The starting design is an antibody Fv modelled against an Spx/MgsR family RNA polymerase-binding regulatory protein from a Tissierellia bacterium, where it sits across a surface of loops and helices. All structures and binding effects described here are computed estimates, and none has been tested experimentally.

Target sequence: MTRLFCIDRCTTCQAAKKDLKERGVAYDSIDLKTDPPTKEELTRWIKQHPRGIAAFFNTSGILYRELDMKTKRKELSEEELVELLSSEGMLVKRPILEYQGEVIVGYKKEMYEDFFDAK

Starting design: VH: QVQLVESGGGVVQPGRSLRLSCAASGFTVYDYNMHWVRQAPGKGLEWVAVMAGESYLTDYVDSVKGRFTISRDNSKNTLYLQMNRLRAEDTAVYYCARLEISFSRKYSSSSEIRRDVWGQGTTVTVSS VL: DIQMTQSPSSLSASVGDRVTITCRASQGIDDDLGWYQQKPGKAPKRLIYAADILESGVPSRFSGSGSGTEFTLTISSVQPEDFVTYYCLQLFQLPFTFGGGTKVEIK

The two are predicted to dock like this:
Amino acid sequence: MTRLFCIDRCTTCQAAKKDLKERGVAYDSIDLKTDPPTKEELTRWIKQHPRGIAAFFNTSGILYRELDMKTKRKELSEEELVELLSSEGMLVKRPILEYQGEVIVGYKKEMYEDFFDAK
Amino acid sequence: QVQLVESGGGVVQPGRSLRLSCAASGFTVYDYNMHWVRQAPGKGLEWVAVMAGESYLTDYVDSVKGRFTISRDNSKNTLYLQMNRLRAEDTAVYYCARLEISFSRKYSSSSEIRRDVWGQGTTVTVSS
Amino acid sequence: DIQMTQSPSSLSASVGDRVTITCRASQGIDDDLGWYQQKPGKAPKRLIYAADILESGVPSRFSGSGSGTEFTLTISSVQPEDFVTYYCLQLFQLPFTFGGGTKVEIK
Repeated sequence: MTRLFCIDRCTTCQAAKKDLKERGVAYDSIDLKTDPPTKEELTRWIKQHPRGIAAFFNTSGILYRELDMKTKRKELSEEELVELLSSEGMLVKRPILEYQGEVIVGYKKEMYEDFFDAK
Repeated sequence: QVQLVESGGGVVQPGRSLRLSCAASGFTVYDYNMHWVRQAPGKGLEWVAVMAGESYLTDYVDSVKGRFTISRDNSKNTLYLQMNRLRAEDTAVYYCARLEISFSRKYSSSSEIRRDVWGQGTTVTVSS
Repeated sequence: DIQMTQSPSSLSASVGDRVTITCRASQGIDDDLGWYQQKPGKAPKRLIYAADILESGVPSRFSGSGSGTEFTLTISSVQPEDFVTYYCLQLFQLPFTFGGGTKVEIK
């Protein structure tokens, strides 16, 4: 129902978990390393996000730089990029909160406030 | 052939309301992030609002928050901008746009995926 | 909000000149930047997306470069139809924001 995609020892992930706890929102914690989002989940989320697929890349990550994803993402189709994100969880921007079928990517206190206040 | 056509502009007094329409053809509005962009006479472009594809997520430039509402009617394949409590500074040409956010040069899924689509605009004049 | 500082606000050029327009973002926006051309009385037209990818059907004399905070649109040899206004648009963070525009005028 409610899922939070994260990795261990992630500061923004810990901030998101604290925020959800303070709101009394129960959630399943999903480890991005072992259980990245599926292609179907990513395809759905990309259509919902105003920034599209760009929102889902961890552009500051080591793997992003090592794979030269800045170049590679321009030469791959959206389907190929979704395949990469679903197979390489360390390329995925974190945290991802899925709540009531909607998705938020990243963490800022104001962003969570706006999202939950609209509920 | 992909097209957006705006309508509903006009001359209104400050404090009044107006609803703009943006009829789409050649694609399904629900599937895409849809935007309103405006341009005051002799001025630059200003982004106004977005309605996210396949959702009801919206956002607005601060100057219109609480006054403007973006919406869509999927049965009519039409995007709307409800403009309440209009001010003189809202005077502008209003464009409806599909702003495609893609990074790929590769066209394998569709040649239309990376194309921006803009209407020709509808003029709103707010004056006493 | 991300401020886009576009320069110059206007410039004069002769047909055949190389024209360079810049946009600076108030914070990093990766390469989430588009370049738009607007003819008087017409809707904007996208020339460049993702900072450096040329839109289909746009002449090869247009090119984009940059990432992070500094971006450049270049017209390698300005043609008569290019004496119009250009805008950058950041698509990194809502609210999306345009640069102030650059009017390219014939000398």

HC and LC mark the binder's heavy and light chains, and residues without either label belong to the target. Numbering is sequential along each chain.

The binder mainly engages two stretches of the target. Around the loop containing P50 and R51, HC N33, HC A52 and LC L94 lie against the proline, while HC I101, LC F96 and LC D32 meet the arginine. From R73 to S77, CDR-H3 hydrogen-bonds to the target's backbone, and LC acids pair with R73 and K74. This is the first working design, and each trial is made from, and compared with, the working design of the moment.

## Trial 1: HC R105I

Modelling HC R105I suggests poorer binding, so the mutation is dropped. The CDR-H3 arginine lies along E75, forms a salt bridge with it, and shares a backbone hydrogen bond with K74. The variant has no reliable pose, but isoleucine cannot supply the charge pair, which is a likely cost.

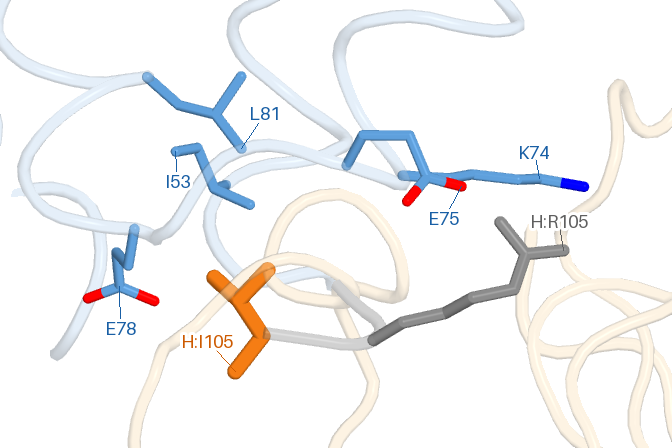
HC R105I is overlaid on the earlier pose near K74 and E75, with the old side chain gray, the new one orange and target residues blue. In every panel, a dashed line is a polar contact in that particular model; a bond that most other predictions lack is treated as absent in the text.

## Trial 2: HC S104P

With HC S104P in place, the binder is predicted to bind worse, and serine stays. This CDR-H3 residue hydrogen-bonds to the backbone of L76. Proline's contacts are uncertain, but it has neither a hydroxyl nor a backbone NH, so it probably cannot maintain that bond.

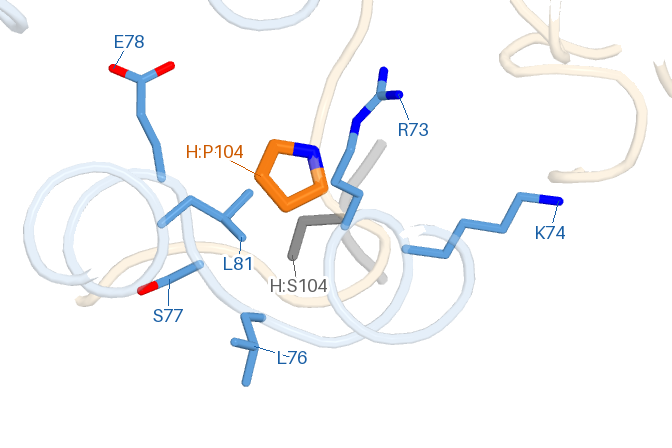
HC S104P is shown with R73, K74, L76 and S77.

## Trial 3: LC D30N

As far as predicted binding goes, LC D30N is detrimental and is set aside. The CDR-L1 aspartate hydrogen-bonds to T59 in a target loop. Asparagine could in principle do the same, and no dependable pose shows whether it does. The negative charge may matter on this basic surface.

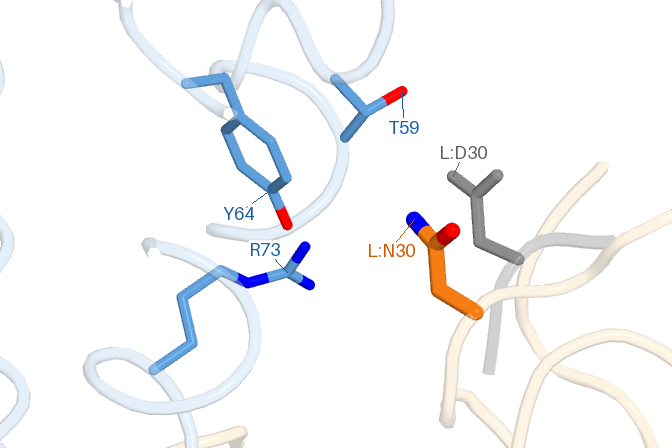
LC D30N is shown with T59, Y64 and R73.

## Trial 4: HC L57F

The computed binding outlook for HC L57F is positive, and it enters the working design. In CDR-H2, leucine only grazes Q48 and E102, whereas phenylalanine rests against P50. Aromatic rings pair well with proline, which may explain the gain. Elsewhere, HC A52 loses its contact with P50, and HC S104 gains a hydrogen bond to the K74 backbone.

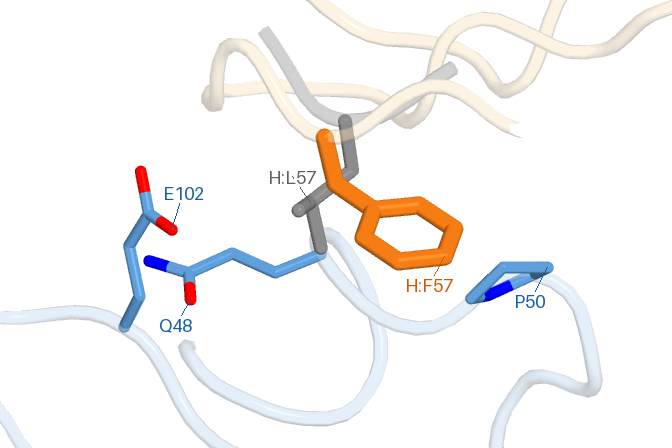
HC L57F is shown with Q48, P50 and E102.

## Trial 5: LC L91E

The LC L91E variant is predicted to be a far worse binder than the working design and is discarded. The CDR-L3 leucine only brushes R51, and the glutamate cannot be placed with confidence. An acid near arginine sounds attractive, but a charge in a partly buried position may cost more in lost hydration than it recovers.

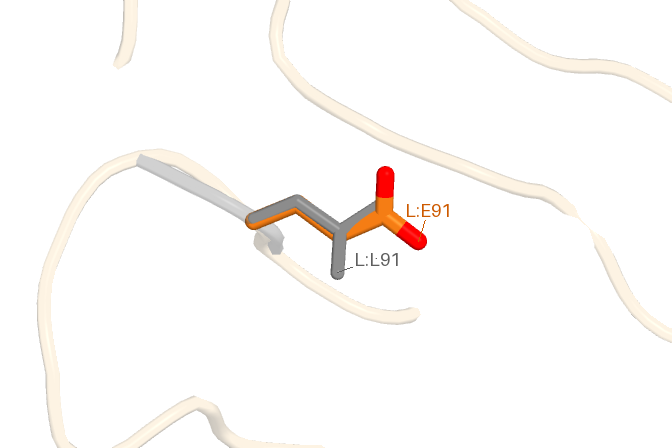
LC L91E is overlaid on the earlier pose, with no target residue close enough to draw.

## Trial 6: HC F103Q

Modelling HC F103Q suggests much poorer binding, so it is not kept. The CDR-H3 phenylalanine nestles among the target's I53, A54, F57, R73 and L81, and its backbone hydrogen-bonds to R73. The new contacts are unresolved, but a polar amide probably suits this largely hydrophobic pocket badly.

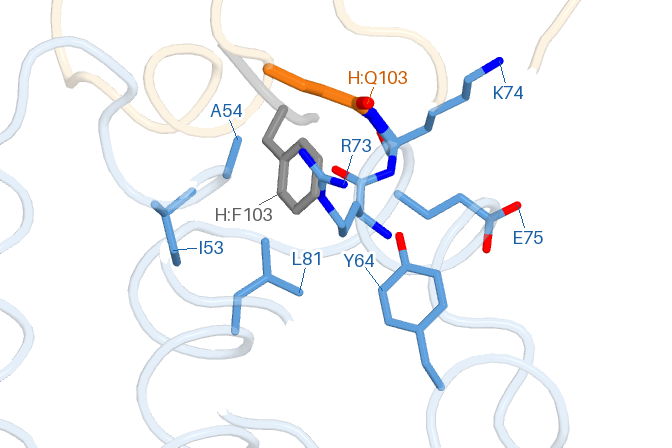
HC F103Q is shown with I53, A54, R73 and L81.

## Trial 7: HC N33M

With HC N33M in place, binding is expected to be far weaker, and asparagine stays. From CDR-H1, it hydrogen-bonds to the backbone of H49. No trustworthy pose emerges for methionine, which lacks the amide and may be too long to fit so close to the target loop.

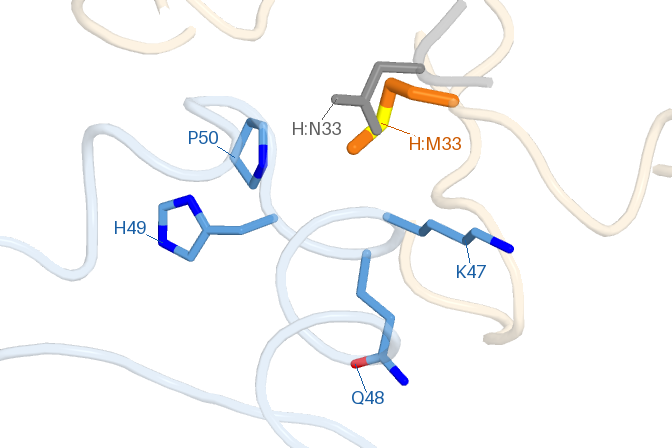
HC N33M is shown with K47, Q48, H49 and P50.

## Trial 8: HC R105Y

For predicted binding, HC R105Y is strongly detrimental and is rejected. Arginine again provides the E75 salt bridge and the backbone bond to K74, while tyrosine's placement is uncertain. Both an aliphatic and an aromatic replacement fall short, suggesting that the flexible, positive side chain is what counts.

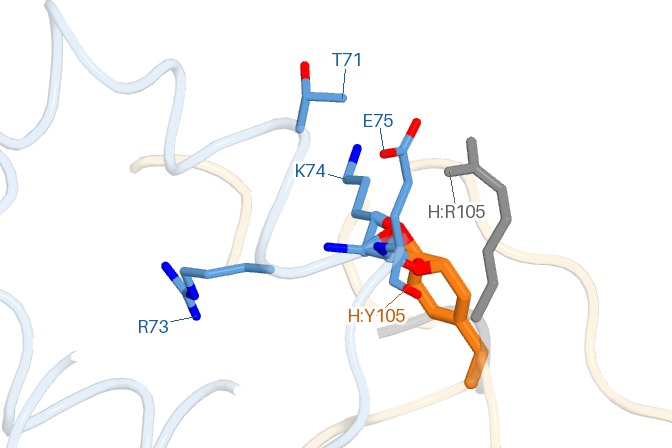
HC R105Y is shown with T71, R73, K74 and E75.

## Trial 9: LC D32G

The computed binding outlook for LC D32G is strongly negative, leaving the working design unchanged. This CDR-L1 aspartate forms a salt bridge with R51. The variant yields no firm pose, but glycine removes the carboxylate altogether and may also loosen the loop.

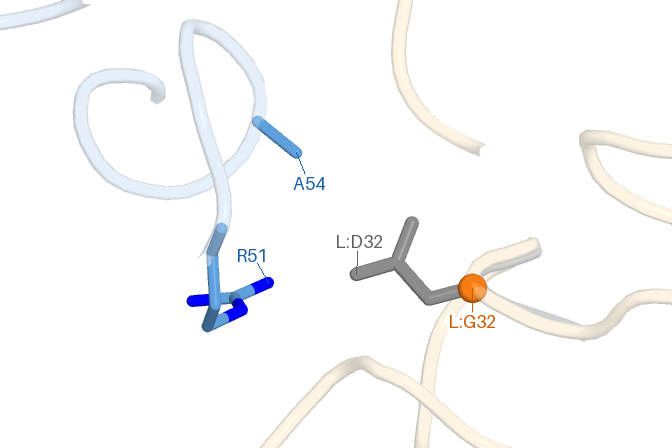
LC D32G is overlaid on the earlier pose near R51 and A54.

## Trial 10: LC I53L

The LC I53L variant is predicted to bind worse than the working design, so isoleucine remains. It lies against K74 from CDR-L2. Leucine has the same size and similar hydrophobicity, so the position of the branch may matter, though there are no reliable new contacts to confirm this.

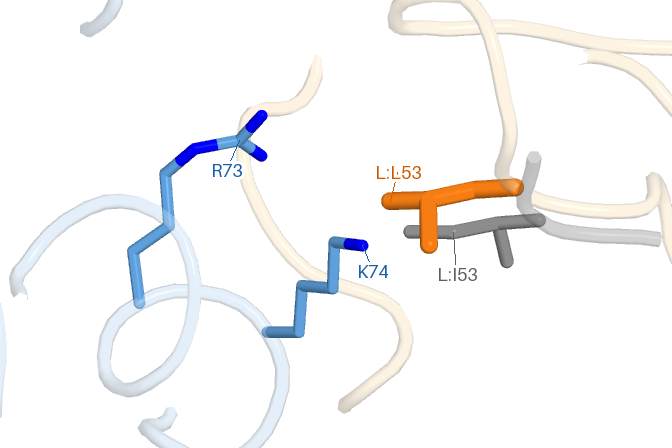
LC I53L is shown with R73 and K74.

## Trial 11: HC F103V

Modelling HC F103V suggests better binding, and it is carried forward. Valine keeps the packing with I53, A54 and R73, but gives up the target's F57 and L81 and the backbone bond to R73. Meanwhile HC S104 gains a hydrogen bond to the R73 backbone, HC R105 settles against E75, and HC N33 meets P50. Taken with the glutamine result, this suggests that the pocket favors nonpolar character, and that a smaller group lets neighboring residues sit better.

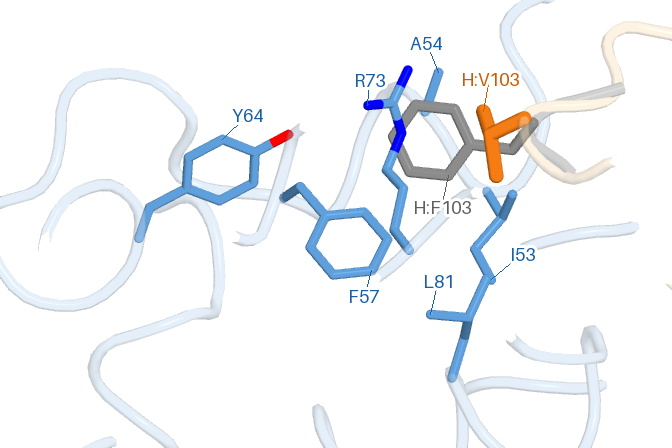
HC F103V is shown with the target's I53, A54, F57, R73 and L81.

## Trial 12: HC I101L

With HC I101L in place, predicted binding is far worse, and the mutation is dropped. The CDR-H3 isoleucine presses against R51, while leucine's position cannot be established. Since the chemistry hardly changes, the fit beside R51 is probably sensitive to shape.

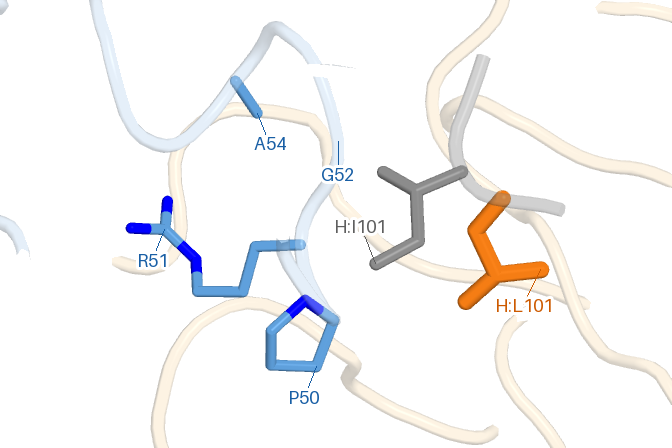
HC I101L is shown with P50, R51, G52 and A54.

## Trial 13: LC D32R

As far as modelled binding goes, LC D32R is highly detrimental, so aspartate stays. The mutation replaces R51's salt-bridge partner with another positive charge, and no credible pose results. Repulsion may contribute, but glycine also does badly here, making loss of the acid the simplest shared explanation.

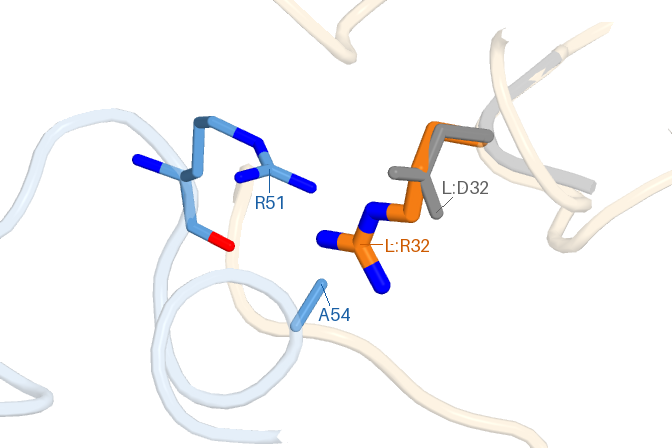
LC D32R is overlaid on the earlier pose near R51 and A54.

## Trial 14: HC Y107P

The predicted binding outlook for HC Y107P is positive, and it joins the working design. Both residues make only glancing contact with S77. Next door, HC K106 trades its E80 salt bridge for a hydrogen bond to the E75 backbone. Bonds from HC N33 to the P50 backbone and from HC S104 to the R73 backbone are lost. These contacts do not explain the gain, though proline may stiffen CDR-H3 in a useful shape.

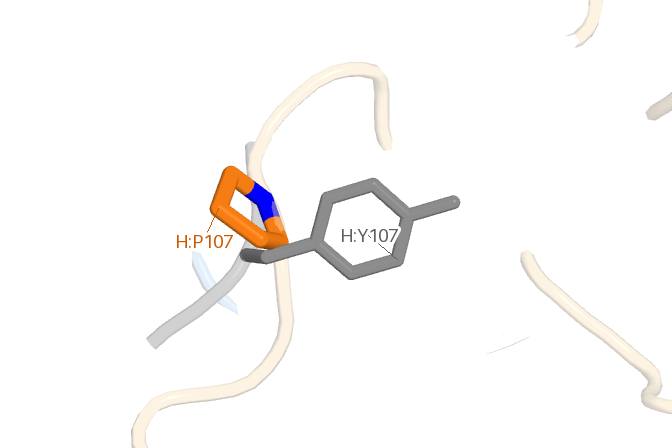
HC Y107P is shown with no target residue close enough to draw.

## Trial 15: LC D30Y

The LC D30Y variant is expected to bind worse than the working design and is set aside. Tyrosine still lies against T59 but loses aspartate's hydrogen bond to it. HC K106 also switches back from the E75 backbone to its E80 salt bridge. Together with the asparagine result, this points to a preference for a small acid.

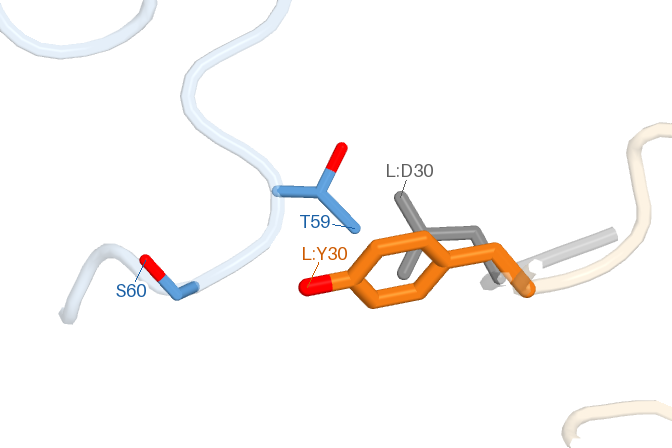
LC D30Y is shown with T59 and S60.

## Trial 16: LC F92N

Modelling LC F92N suggests better binding, and it is kept. This CDR-L3 position hydrogen-bonds to R51 through its backbone with either side chain. The backbone of LC L91 now bonds to R51 too, while LC Q93 loses a hydrogen bond to K108. Replacing the bulky ring may let the loop present its backbone better to the arginine.

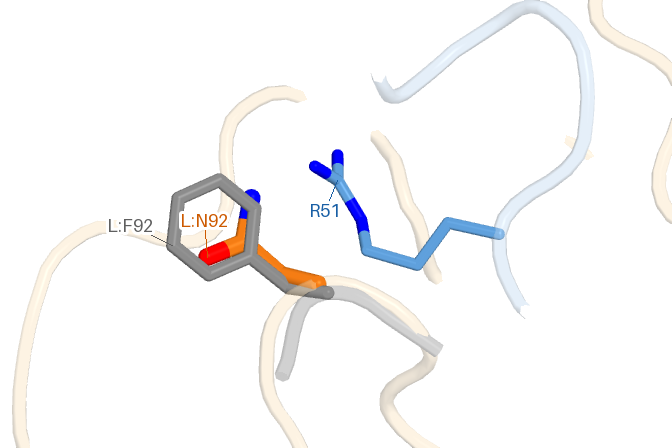
LC F92N is shown with R51.

## Trial 17: LC L91T

With LC L91T in place, the binder is predicted to bind better, and the mutation is adopted. Threonine preserves leucine's backbone hydrogen bond to R51, and HC A52 regains contact with P50. The benefit seems indirect: a smaller, uncharged residue may ease local packing without the penalty inferred for glutamate.

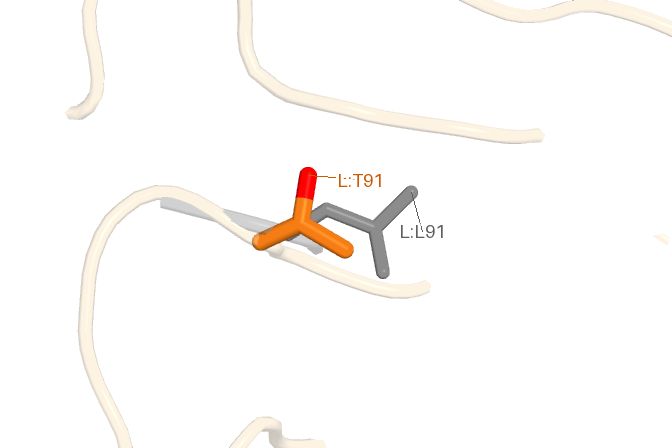
LC L91T is shown with no target residue close enough to draw.

## The resulting design and the target's preferences

The best design combines HC L57F, HC F103V, HC Y107P, LC L91T and LC F92N. It is predicted to bind far better than the start, and its interface is modelled with confidence.

Final design: VH: QVQLVESGGGVVQPGRSLRLSCAASGFTVYDYNMHWVRQAPGKGLEWVAVMAGESYFTDYVDSVKGRFTISRDNSKNTLYLQMNRLRAEDTAVYYCARLEISVSRKPSSSSEIRRDVWGQGTTVTVSS VL: DIQMTQSPSSLSASVGDRVTITCRASQGIDDDLGWYQQKPGKAPKRLIYAADILESGVPSRFSGSGSGTEFTLTISSVQPEDFVTYYCLQTNQLPFTFGGGTKVEIK

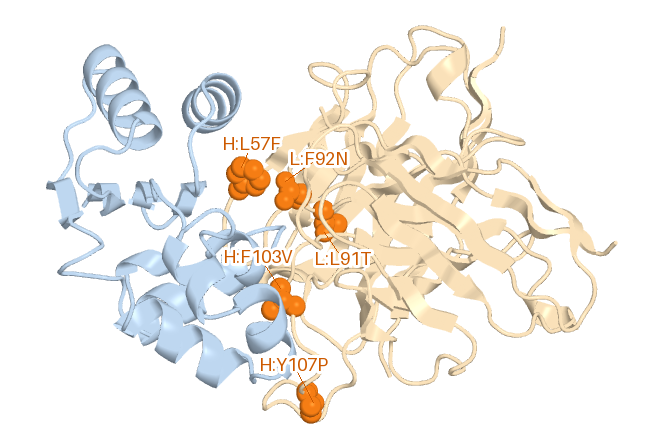
The whole final complex is shown with the target pale blue, the binder pale orange and the mutated side chains as orange spheres.

The predictions favor a binder that closely surrounds P50 and R51. That means an aromatic ring at HC 57 against the proline, and asparagine at HC 33 to reach the H49 backbone. R51 is best served by an acid at LC 32, isoleucine at HC 101, and backbone hydrogen bonds from LC 91 and LC 92, where small, neutral polar residues do best among those tried.

Along the second stretch, they favor a compact hydrophobic residue at HC 103, serine at HC 104 to bond with the target backbone, arginine at HC 105 opposite E75, and proline at HC 107. Isoleucine at LC 53 suits K74, and aspartate at LC 30 suits T59. LC D31 and LC D52 also pair with the basic patch at R73 and K74, although neither is tested.

The changes to avoid are those that remove the charge partners of R51 or E75, sacrifice hydrogen bonds from short polar side chains, or put a polar group at HC 103 or an acid at LC 91. Even exchanging isoleucine for leucine is predicted to weaken binding where the side chain rests on R51 or K74.